The starting design was a nanobody set against the ArnR1-like winged helix-turn-helix domain-containing protein of Metallosphaera tengchongensis.

The target sequence: MGQQKRNDIEIKVKLLESCKEGIKRTRLMYLSNLSYRTFCKYVDFLIDSGFITYEEKEYRITKKGQQYLRSAKEYLELKEKLKKLREEVS

The starting nanobody: EVQLVESGGGLVQPGGSLRLSCAASGFTISDYPMAWFRQAPGKEREFVAESDTDGDVVYGASVVGRFTMSRDDSKNTVYLQMNSLRAEDTAVYYCAAIPIPRGRRSTIYWGQGTLVTVSS

This is the structural model for those sequences.
């Protein structure tokens, strides 16, 4: 559960970062290093959630997507810091 | 009204080549990513290649270096050149048009498929 949720967030973060300056679909798919089915699932989610748009044949991050990206990156940073602290006290 | 019709399948020996065509009608392929998939008996449908509207292509790992996808927007047609064919390439090959953007769970448009058999 926790490991799969973390991987899920990491995938979304990677895709959103790739969309900051606009990106073509084939390039995004290549950079994602995901299976075709998984790539489509995450892109559909990002479109449906309003985190990215498709304009002039490119995916682009939205304001809402940028807010999510900032929060998701902070979450991942805090999870990593917590992991390190657990190792120090165990 | 939207149709994708594949052709060019057949029986070929290992090491041989085939060129598949997919003619589209009812829409203009220049507006859509186009893709090839294949399905071998008893297996799930497998991604083969996708071409974006600019003609850049992403290939599946099992076919990279052997297959080449192209599009001819003036003929509203996509192609799959298959070289160095192996028994494992035996499958029904499907052409697909990918709705972009994908709002409201738009349906992928599928062709009916063309059979490729690679056998001695």
């Amino acid at each position: 559960m926790g490991q799969q949720k973390r991987n899920d967030i990491e995938i979304k973060v990677k895709l959103l970062e790739s969309c900051k300056e606009g990106i073509k679909r084939t390039r995004l798919m290549y950079l994602s290093n995901l299976s075709y089915r998984t790539f489509c699932k995450y892109v559909d989610f990002l479109i449906d959630s309003g985190f990215i748009t498709y304009e002039e044949k490119e995916y682009r991050i939205t304001k809402k997507g940028q807010q999510y990206l900032r929060s998701a990156k902070e979450y991942l940073e805090l999870k990593e810091k917590l992991k390190k602290l657990r190792e120090e006290v165990s | 009204e939207v149709q994708l019709v594949e052709s060019g399948g057949g029986l070929v020996q290992p090491g041989g080549s085939l060129r598949l065509s997919c003619a589209a009608s009812g829409f203009t392929i220049s507006d859509y990513p186009m893709a090839w998939f294949r399905q071998a008996p008893g297996k799930e449908r497998e991604f083969v290649a996708e071409s974006d509207t600019d003609g850049d292509v992403v290939y599946g790992a099992s076919v990279v270096g052997r297959f080449t996808m192209s599009r001819d927007d003036s003929k509203n047609t996509v192609y799959l050149q298959m070289n160095s064919l192996r028994a494992e390439d035996t499958a029904v090959y499907y052409c697909a048009a990918i709705p972009i953007p994908r709002g409201r769970r738009s349906t992928i448009y599928w062709g009916q498929g063309t059979l490729v058999t690679v056998s001695s």

With residues numbered sequentially along each chain, the nanobody's CDR2 faced a largely basic patch. Its Glu50 formed a salt bridge with target Arg25, Asp52 hydrogen-bonded to target Thr26, and Asp54 paired with target Lys24. In the framework, Phe37 and Phe47 rested on target Tyr36, and Glu44 paired with target Arg37. From CDR3, Ile100 leaned on target Tyr54. All structures and binding effects described here came from computation, and none is an experimental result.

The first variant combined Asp52→Asn and Asp54→Gln, replacing the acids that met target Thr26 and Lys24. It was predicted to bind far worse than the starting design. No reliable pose emerged, so new contacts could not be assigned. Losing negative charge beside a basic patch was a plausible cause, though the two mutations could not be separated.

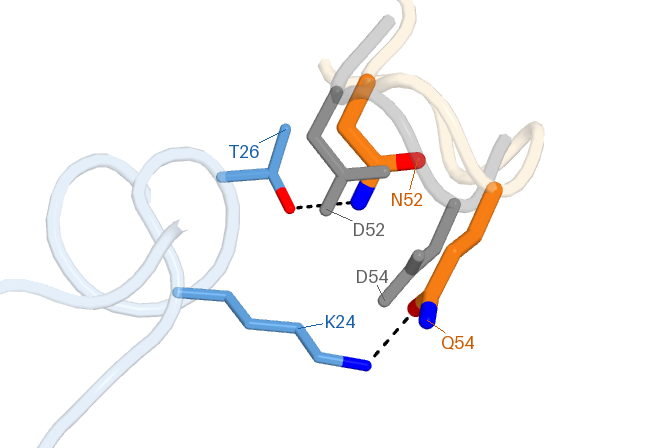
Asp52→Asn and Asp54→Gln near target Lys24 and Thr26, with old side chains in gray, new ones in orange and target residues in blue. The close-ups each come from a single predicted structure, whose polar contacts are dashed; the discussion ignores those that don't recur across predictions.

Asp52→Thr changed only the residue that hydrogen-bonded to target Thr26. Predicted affinity decreased sharply, and again the nanobody found no dependable placement. Threonine can form hydrogen bonds, but its neutral, branched side chain was apparently a poor substitute for a carboxylate here.

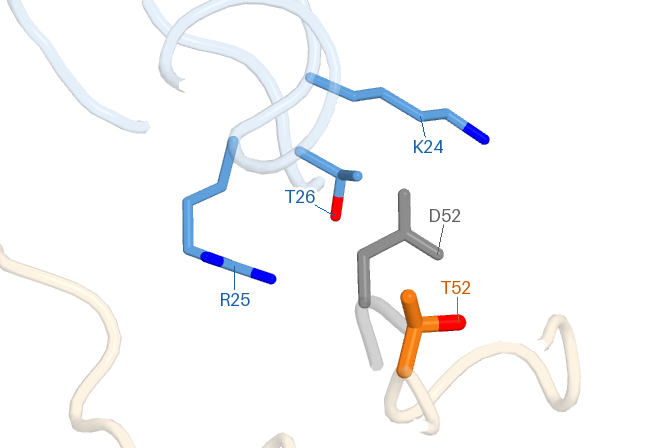
Asp52→Thr beside target Lys24, Arg25 and Thr26.

Pro99→Lys altered a CDR3 residue with no consistent contact to the target. The modelled interface improved, and this variant became the incumbent, the best design so far and the basis for further mutations. Lys99 made no lasting contact either. Elsewhere, binder Asp52 gained contacts with target Lys24 and the Arg25 backbone, while binder Asp54 lost its salt bridge. Removing proline may have let the loop settle differently, but the contacts offered no direct explanation.

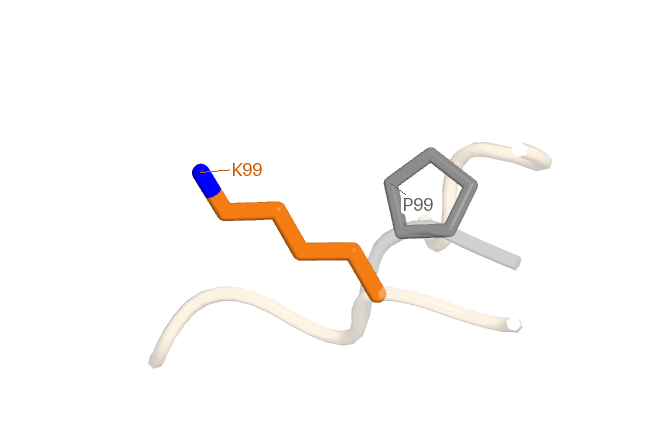
Pro99→Lys, with no target residue close enough to be drawn.

Arg105→Glu reversed the charge of a CDR3 residue that formed salt bridges with target Asp44 and Asp48. The mutation was predicted to weaken binding. Glu105 still touched Asp44, but now brought one negative charge close to another. This acidic stretch of target helix seemed to call for a positive partner.

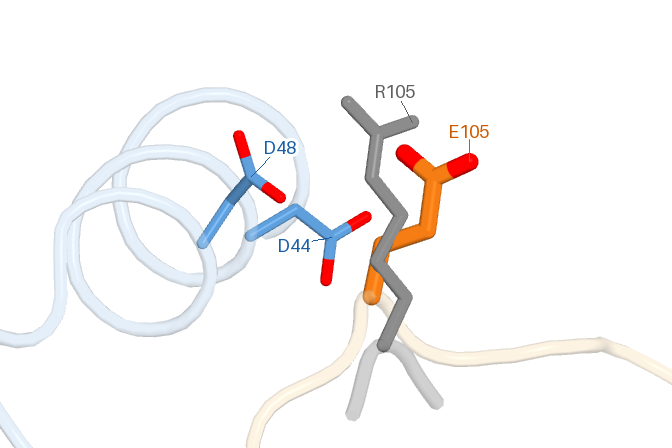
Arg105→Glu opposite target Asp44 and Asp48.

In CDR1, Pro33→Tyr replaced a compact ring lying against target Arg25. Predicted affinity decreased. Tyr33 touched target Arg25 and Thr26 and hydrogen-bonded to the Arg25 backbone and to target Tyr54. However, binder Asp31 lost a salt bridge to target Lys57, and binder Asp52 lost its packing on target Lys24. The larger ring may have made its own contacts at its neighbors' expense.

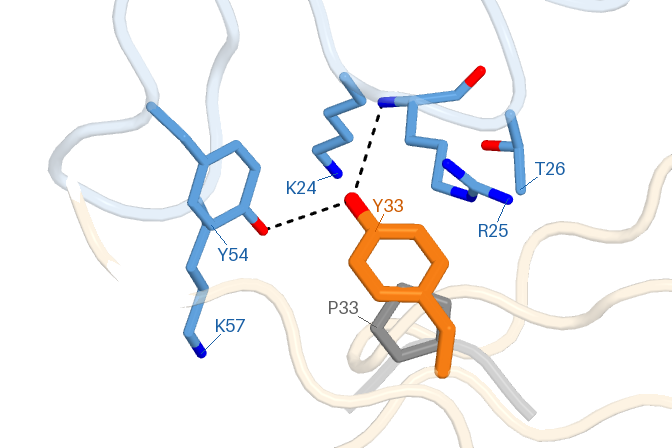
Pro33→Tyr among target Lys24, Arg25, Thr26, Tyr54 and Lys57.

Ile108→Tyr enlarged a CDR3 residue that only grazed target Tyr36. This variant was predicted to bind better and took over as the incumbent, keeping Lys99. The new tyrosine hydrogen-bonded to Tyr36. Its extra reach and polar tip probably turned a marginal contact into a useful one, despite the loss of a hydrogen bond from the binder's Asp52 backbone to target Thr26.

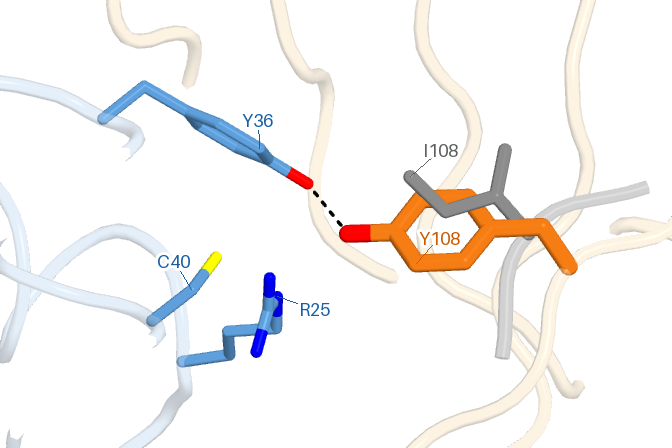
Ile108→Tyr near target Arg25, Tyr36 and Cys40.

Ile100→Trp put a large aromatic ring where isoleucine nestled against target Tyr54 and Tyr59. The modelled interface deteriorated. Trp100 kept both tyrosines and also reached target Arg25, but binder Arg102 came away from target Glu55. The added bulk may have disturbed the way the rest of CDR3 lay along the target's strand.

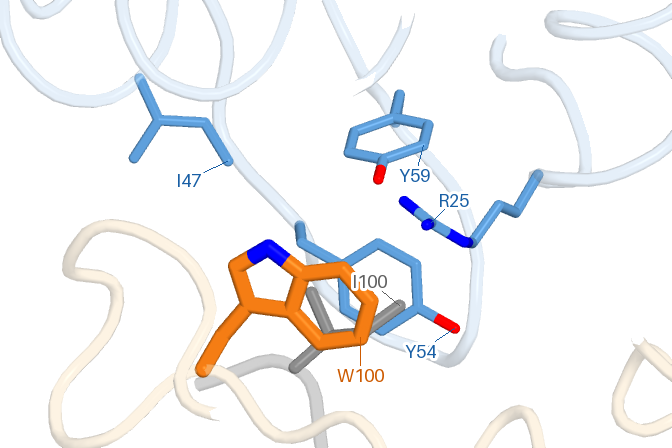
Ile100→Trp with target Arg25, Ile47, Tyr54 and Tyr59.

The next variant paired Asp52→Ser with Thr53→Asp. In the incumbent, Asp52 packed against target Lys24 and Thr26 and hydrogen-bonded to the Thr26 side chain and the Arg25 and Thr26 backbone, while binder Thr53 touched target Lys57. The pair was predicted to weaken binding. Ser52 scarcely reached Thr26, Asp53 formed salt bridges with both lysines, and the pose shifted, separating binder Ile100 from target Tyr54. Moving the charge along by one position apparently could not replace the original hydrogen bonds.

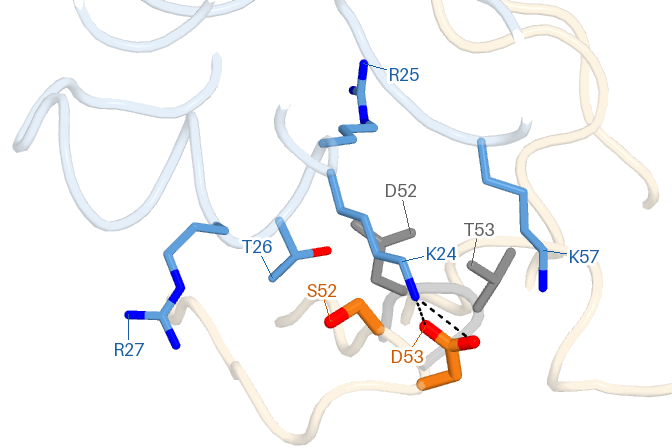
Asp52→Ser and Thr53→Asp facing target Lys24, Arg25, Thr26, Arg27 and Lys57.

Asp54→Phe exchanged a small acid resting on target Lys24 for a hydrophobic ring. The variant was predicted to bind much worse. Phe54 lay against target Lys24 and Lys57, but binder Asp31 lost its salt bridge to Lys57, and binder Asp52 lost its hold on Lys24 and the Arg25 backbone. A bulky ring here probably crowded the polar contacts around it.

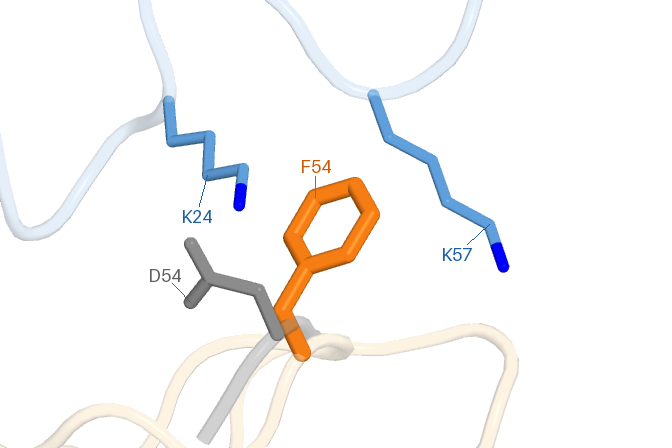
Asp54→Phe beside target Lys24 and Lys57.

Pro33→Arg and Arg105→Phe came together, changing the proline on target Arg25 and the arginine that packed on target Asp44 and paired with Asp48. Predicted affinity decreased steeply. Arg33 hydrogen-bonded to target Tyr59 but sat close to the like charge of Arg25, and Phe105 found no stable partner. The pose moved, and binder Glu44 lost its salt bridge to target Arg37. Repulsion at one site and lost attraction at the other could both have contributed.

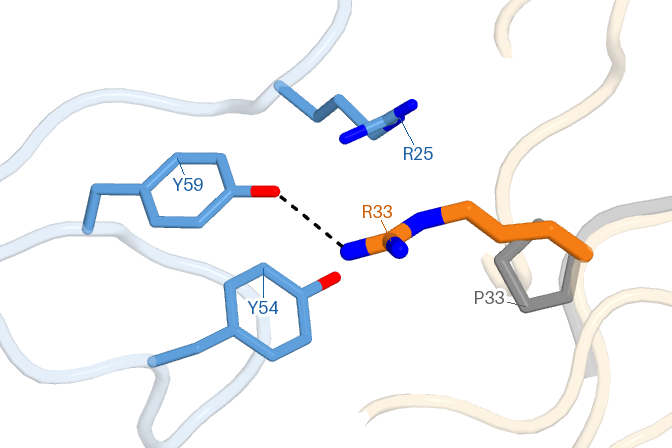
Pro33→Arg near target Arg25, Tyr54 and Tyr59, with the old binder laid onto the new pose.

Asp52→Thr was then tried on the current incumbent, where the aspartate engaged target Lys24, Arg25 and Thr26. The modelled interface deteriorated severely. This time a pose was available, and it showed Thr52 merely packing on Thr26, with the hydrogen bonds gone. A regained salt bridge between binder Asp54 and Lys24 did not compensate, suggesting that the carboxylate's grip on the target backbone mattered more.

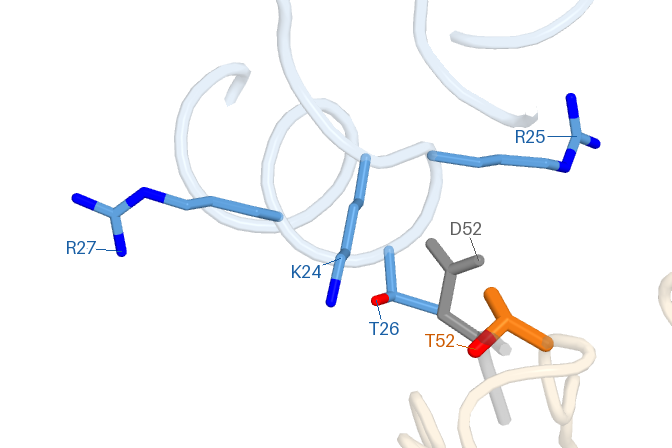
Asp52→Thr next to target Lys24, Arg25, Thr26 and Arg27.

Ile100→Pro returned to the residue seated on target Tyr54 and Tyr59. It was predicted to weaken binding greatly. Pro100 kept only Tyr54, and further along the loop, binder Arg102 and Arg105 lost their packing on target Glu55 and Asp48, respectively. Proline's shorter reach and constrained backbone probably reshaped CDR3. As with tryptophan, a change at this position was felt by its neighbors.

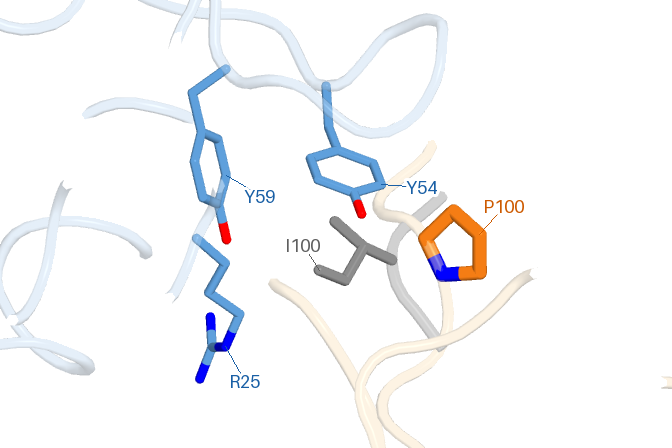
Ile100→Pro with target Arg25, Tyr54 and Tyr59.

Another variant joined Asp54→Asn, at the residue touching target Lys24, with Gly103→Lys, at a CDR3 residue that only brushed target Ile47 and Thr53. Predicted affinity increased, and both mutations were carried into the new incumbent. Asn54 stayed against Lys24, while Lys103 packed on target Thr53. The lysine may have supplied contact surface that glycine lacked, with asparagine preserving the shape of aspartate, but neither mutation was tested alone.

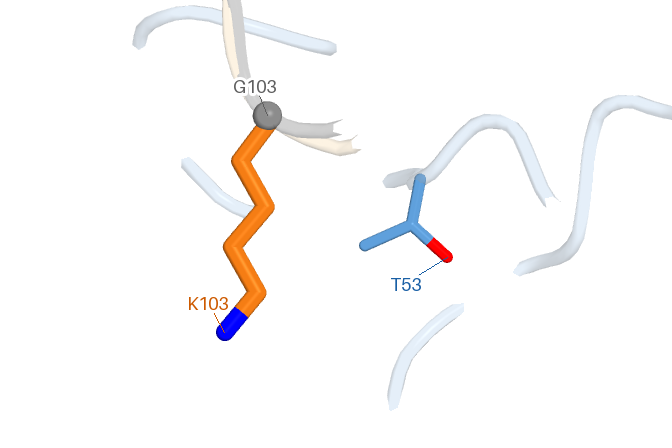
Gly103→Lys beside target Thr53.

Ser51→Met lengthened a CDR2 residue that made only glancing contact with target Thr26. Predicted affinity was essentially unchanged, so the incumbent stayed. Met51 came no more firmly into contact, suggesting that its extra length did not project into the interface.

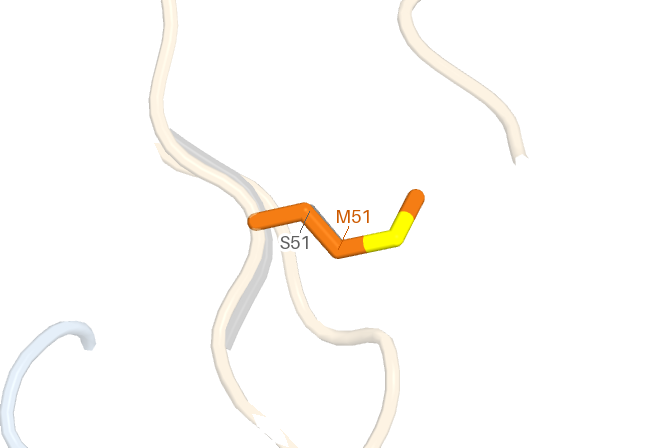
Ser51→Met, with no target residue near enough to show.

Val58→Ile added a carbon to a side chain lying on target Thr26 and Met29. The modelled interface was about as good as before, and the mutation was not kept. Ile58 retained those contacts and extended to target Tyr30. The site seemed to accept either branched hydrophobic residue, with the added contact bringing no clear benefit.

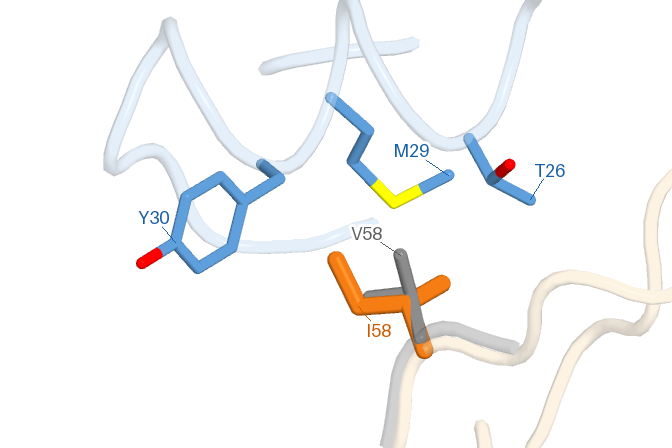
Val58→Ile against target Thr26, Met29 and Tyr30.

Ser30→Arg placed a positive charge at a CDR1 position on the fringe of target Lys57. The variant was predicted to bind about as well as the incumbent and was set aside. Arg30 also hardly touched the lysine. At this edge, its flexible side chain could presumably avoid the like charge.

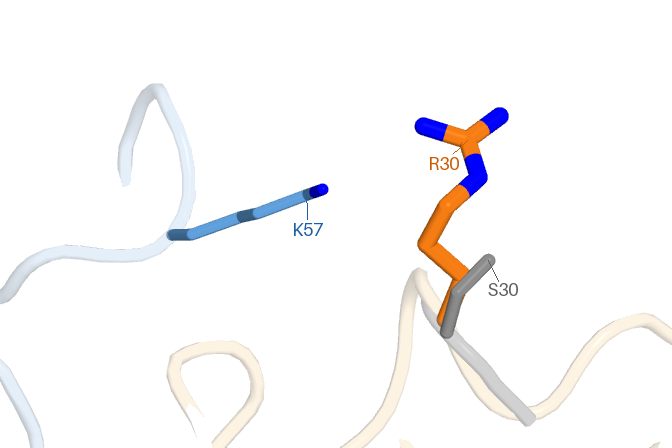
Ser30→Arg near target Lys57.

Ser30→Gly removed that same peripheral serine side chain, while Asn54→Asp restored the acid against target Lys24. Predicted affinity held roughly steady, and the incumbent remained. The Gly30 backbone hydrogen-bonded to target Lys57, and Asp54 packed on Lys24 much as asparagine had. This hinted that charge mattered little at binder position 54, and that Lys103 may have supplied the earlier gain, although the accompanying glycine left that uncertain.

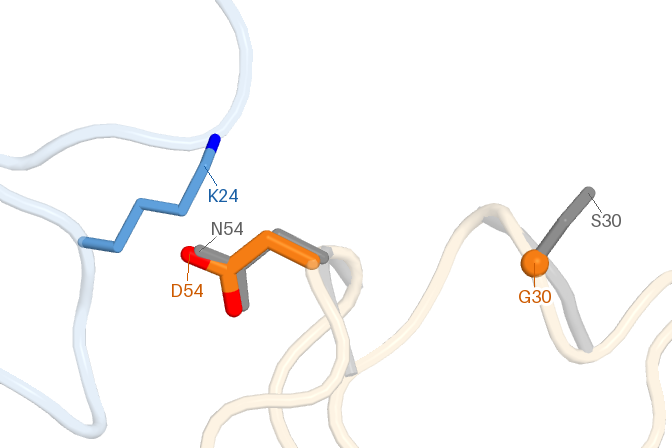
Asn54→Asp and Ser30→Gly, with target Lys24 drawn.

Ile98→Trp was combined with Tyr108→Phe. The isoleucine had only skimmed target Arg25 and Tyr36, and the tyrosine had hydrogen-bonded to Tyr36. The modelled interface deteriorated markedly. Trp98 packed against target Arg25, Tyr54 and Tyr59, but binder Arg102 lost its backbone hydrogen bond with Tyr54 and its contact with target Glu55. Phe108, lacking a hydroxyl, barely reached Tyr36. Crowding and the missing hydrogen bond were both plausible causes.

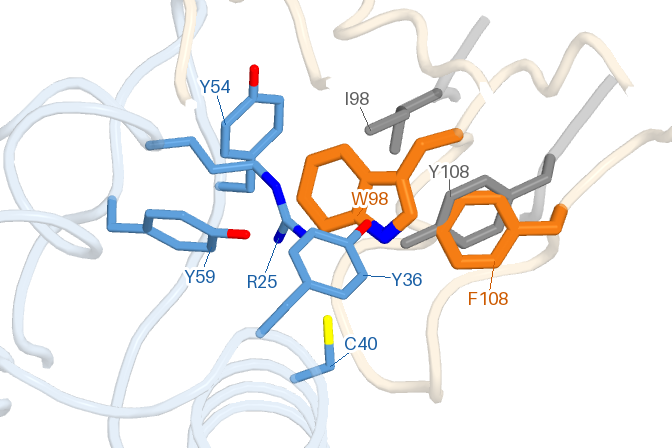
Ile98→Trp and Tyr108→Phe among target Arg25, Tyr36, Cys40, Tyr54 and Tyr59.

The best design overall carried Asp54→Asn, Pro99→Lys, Gly103→Lys and Ile108→Tyr. It was predicted to bind far better than the starting nanobody, with a confidently modelled interface.

Its sequence: EVQLVESGGGLVQPGGSLRLSCAASGFTISDYPMAWFRQAPGKEREFVAESDTNGDVVYGASVVGRFTMSRDDSKNTVYLQMNSLRAEDTAVYYCAAIKIPRKRRSTYYWGQGTLVTVSS

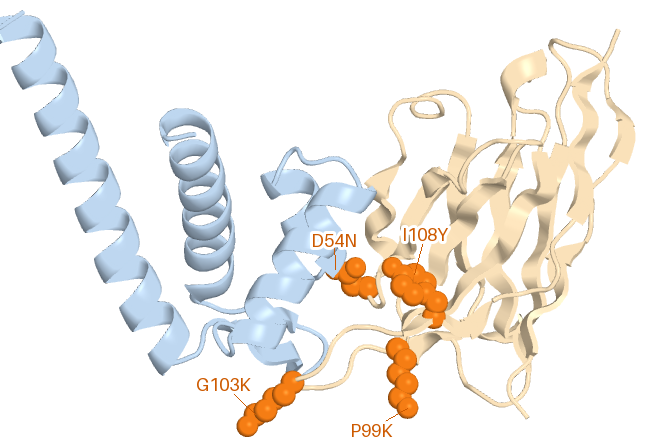
The final complex, with the target in pale blue, the binder in pale orange and side chains that differ from the start as orange spheres.

Against this target, the predictions favored matching each patch in charge and size. On the basic side, they favored aspartate at binder position 52, hydrogen-bonded to target Thr26 and the neighboring backbone, and a small polar residue, asparagine or aspartate, at 54. Binder Asp31, Glu44 and Glu50 paired with target Lys57, Arg37 and Arg25, respectively, though these acids were never varied. On the acidic helix, the preference was for arginine at binder position 105, facing target Asp44 and Asp48.

Between these patches, the predictions favored compact proline at binder position 33, valine or isoleucine at 58, and isoleucine at 100 against target Tyr54 and Tyr59. Target Tyr36 suited a hydrogen-bonding tyrosine at 108, alongside the untested framework phenylalanines. The best design also had lysines at 99, acting indirectly it seemed, and at 103, against target Thr53, while binder positions 30 and 51 tolerated the changes tried. What the predictions disfavored was replacing binder Asp52, bringing like charges together within the interface, putting proline at 100, and adding large rings at 33, 54 or 100, where new contacts came with the loss of existing ones.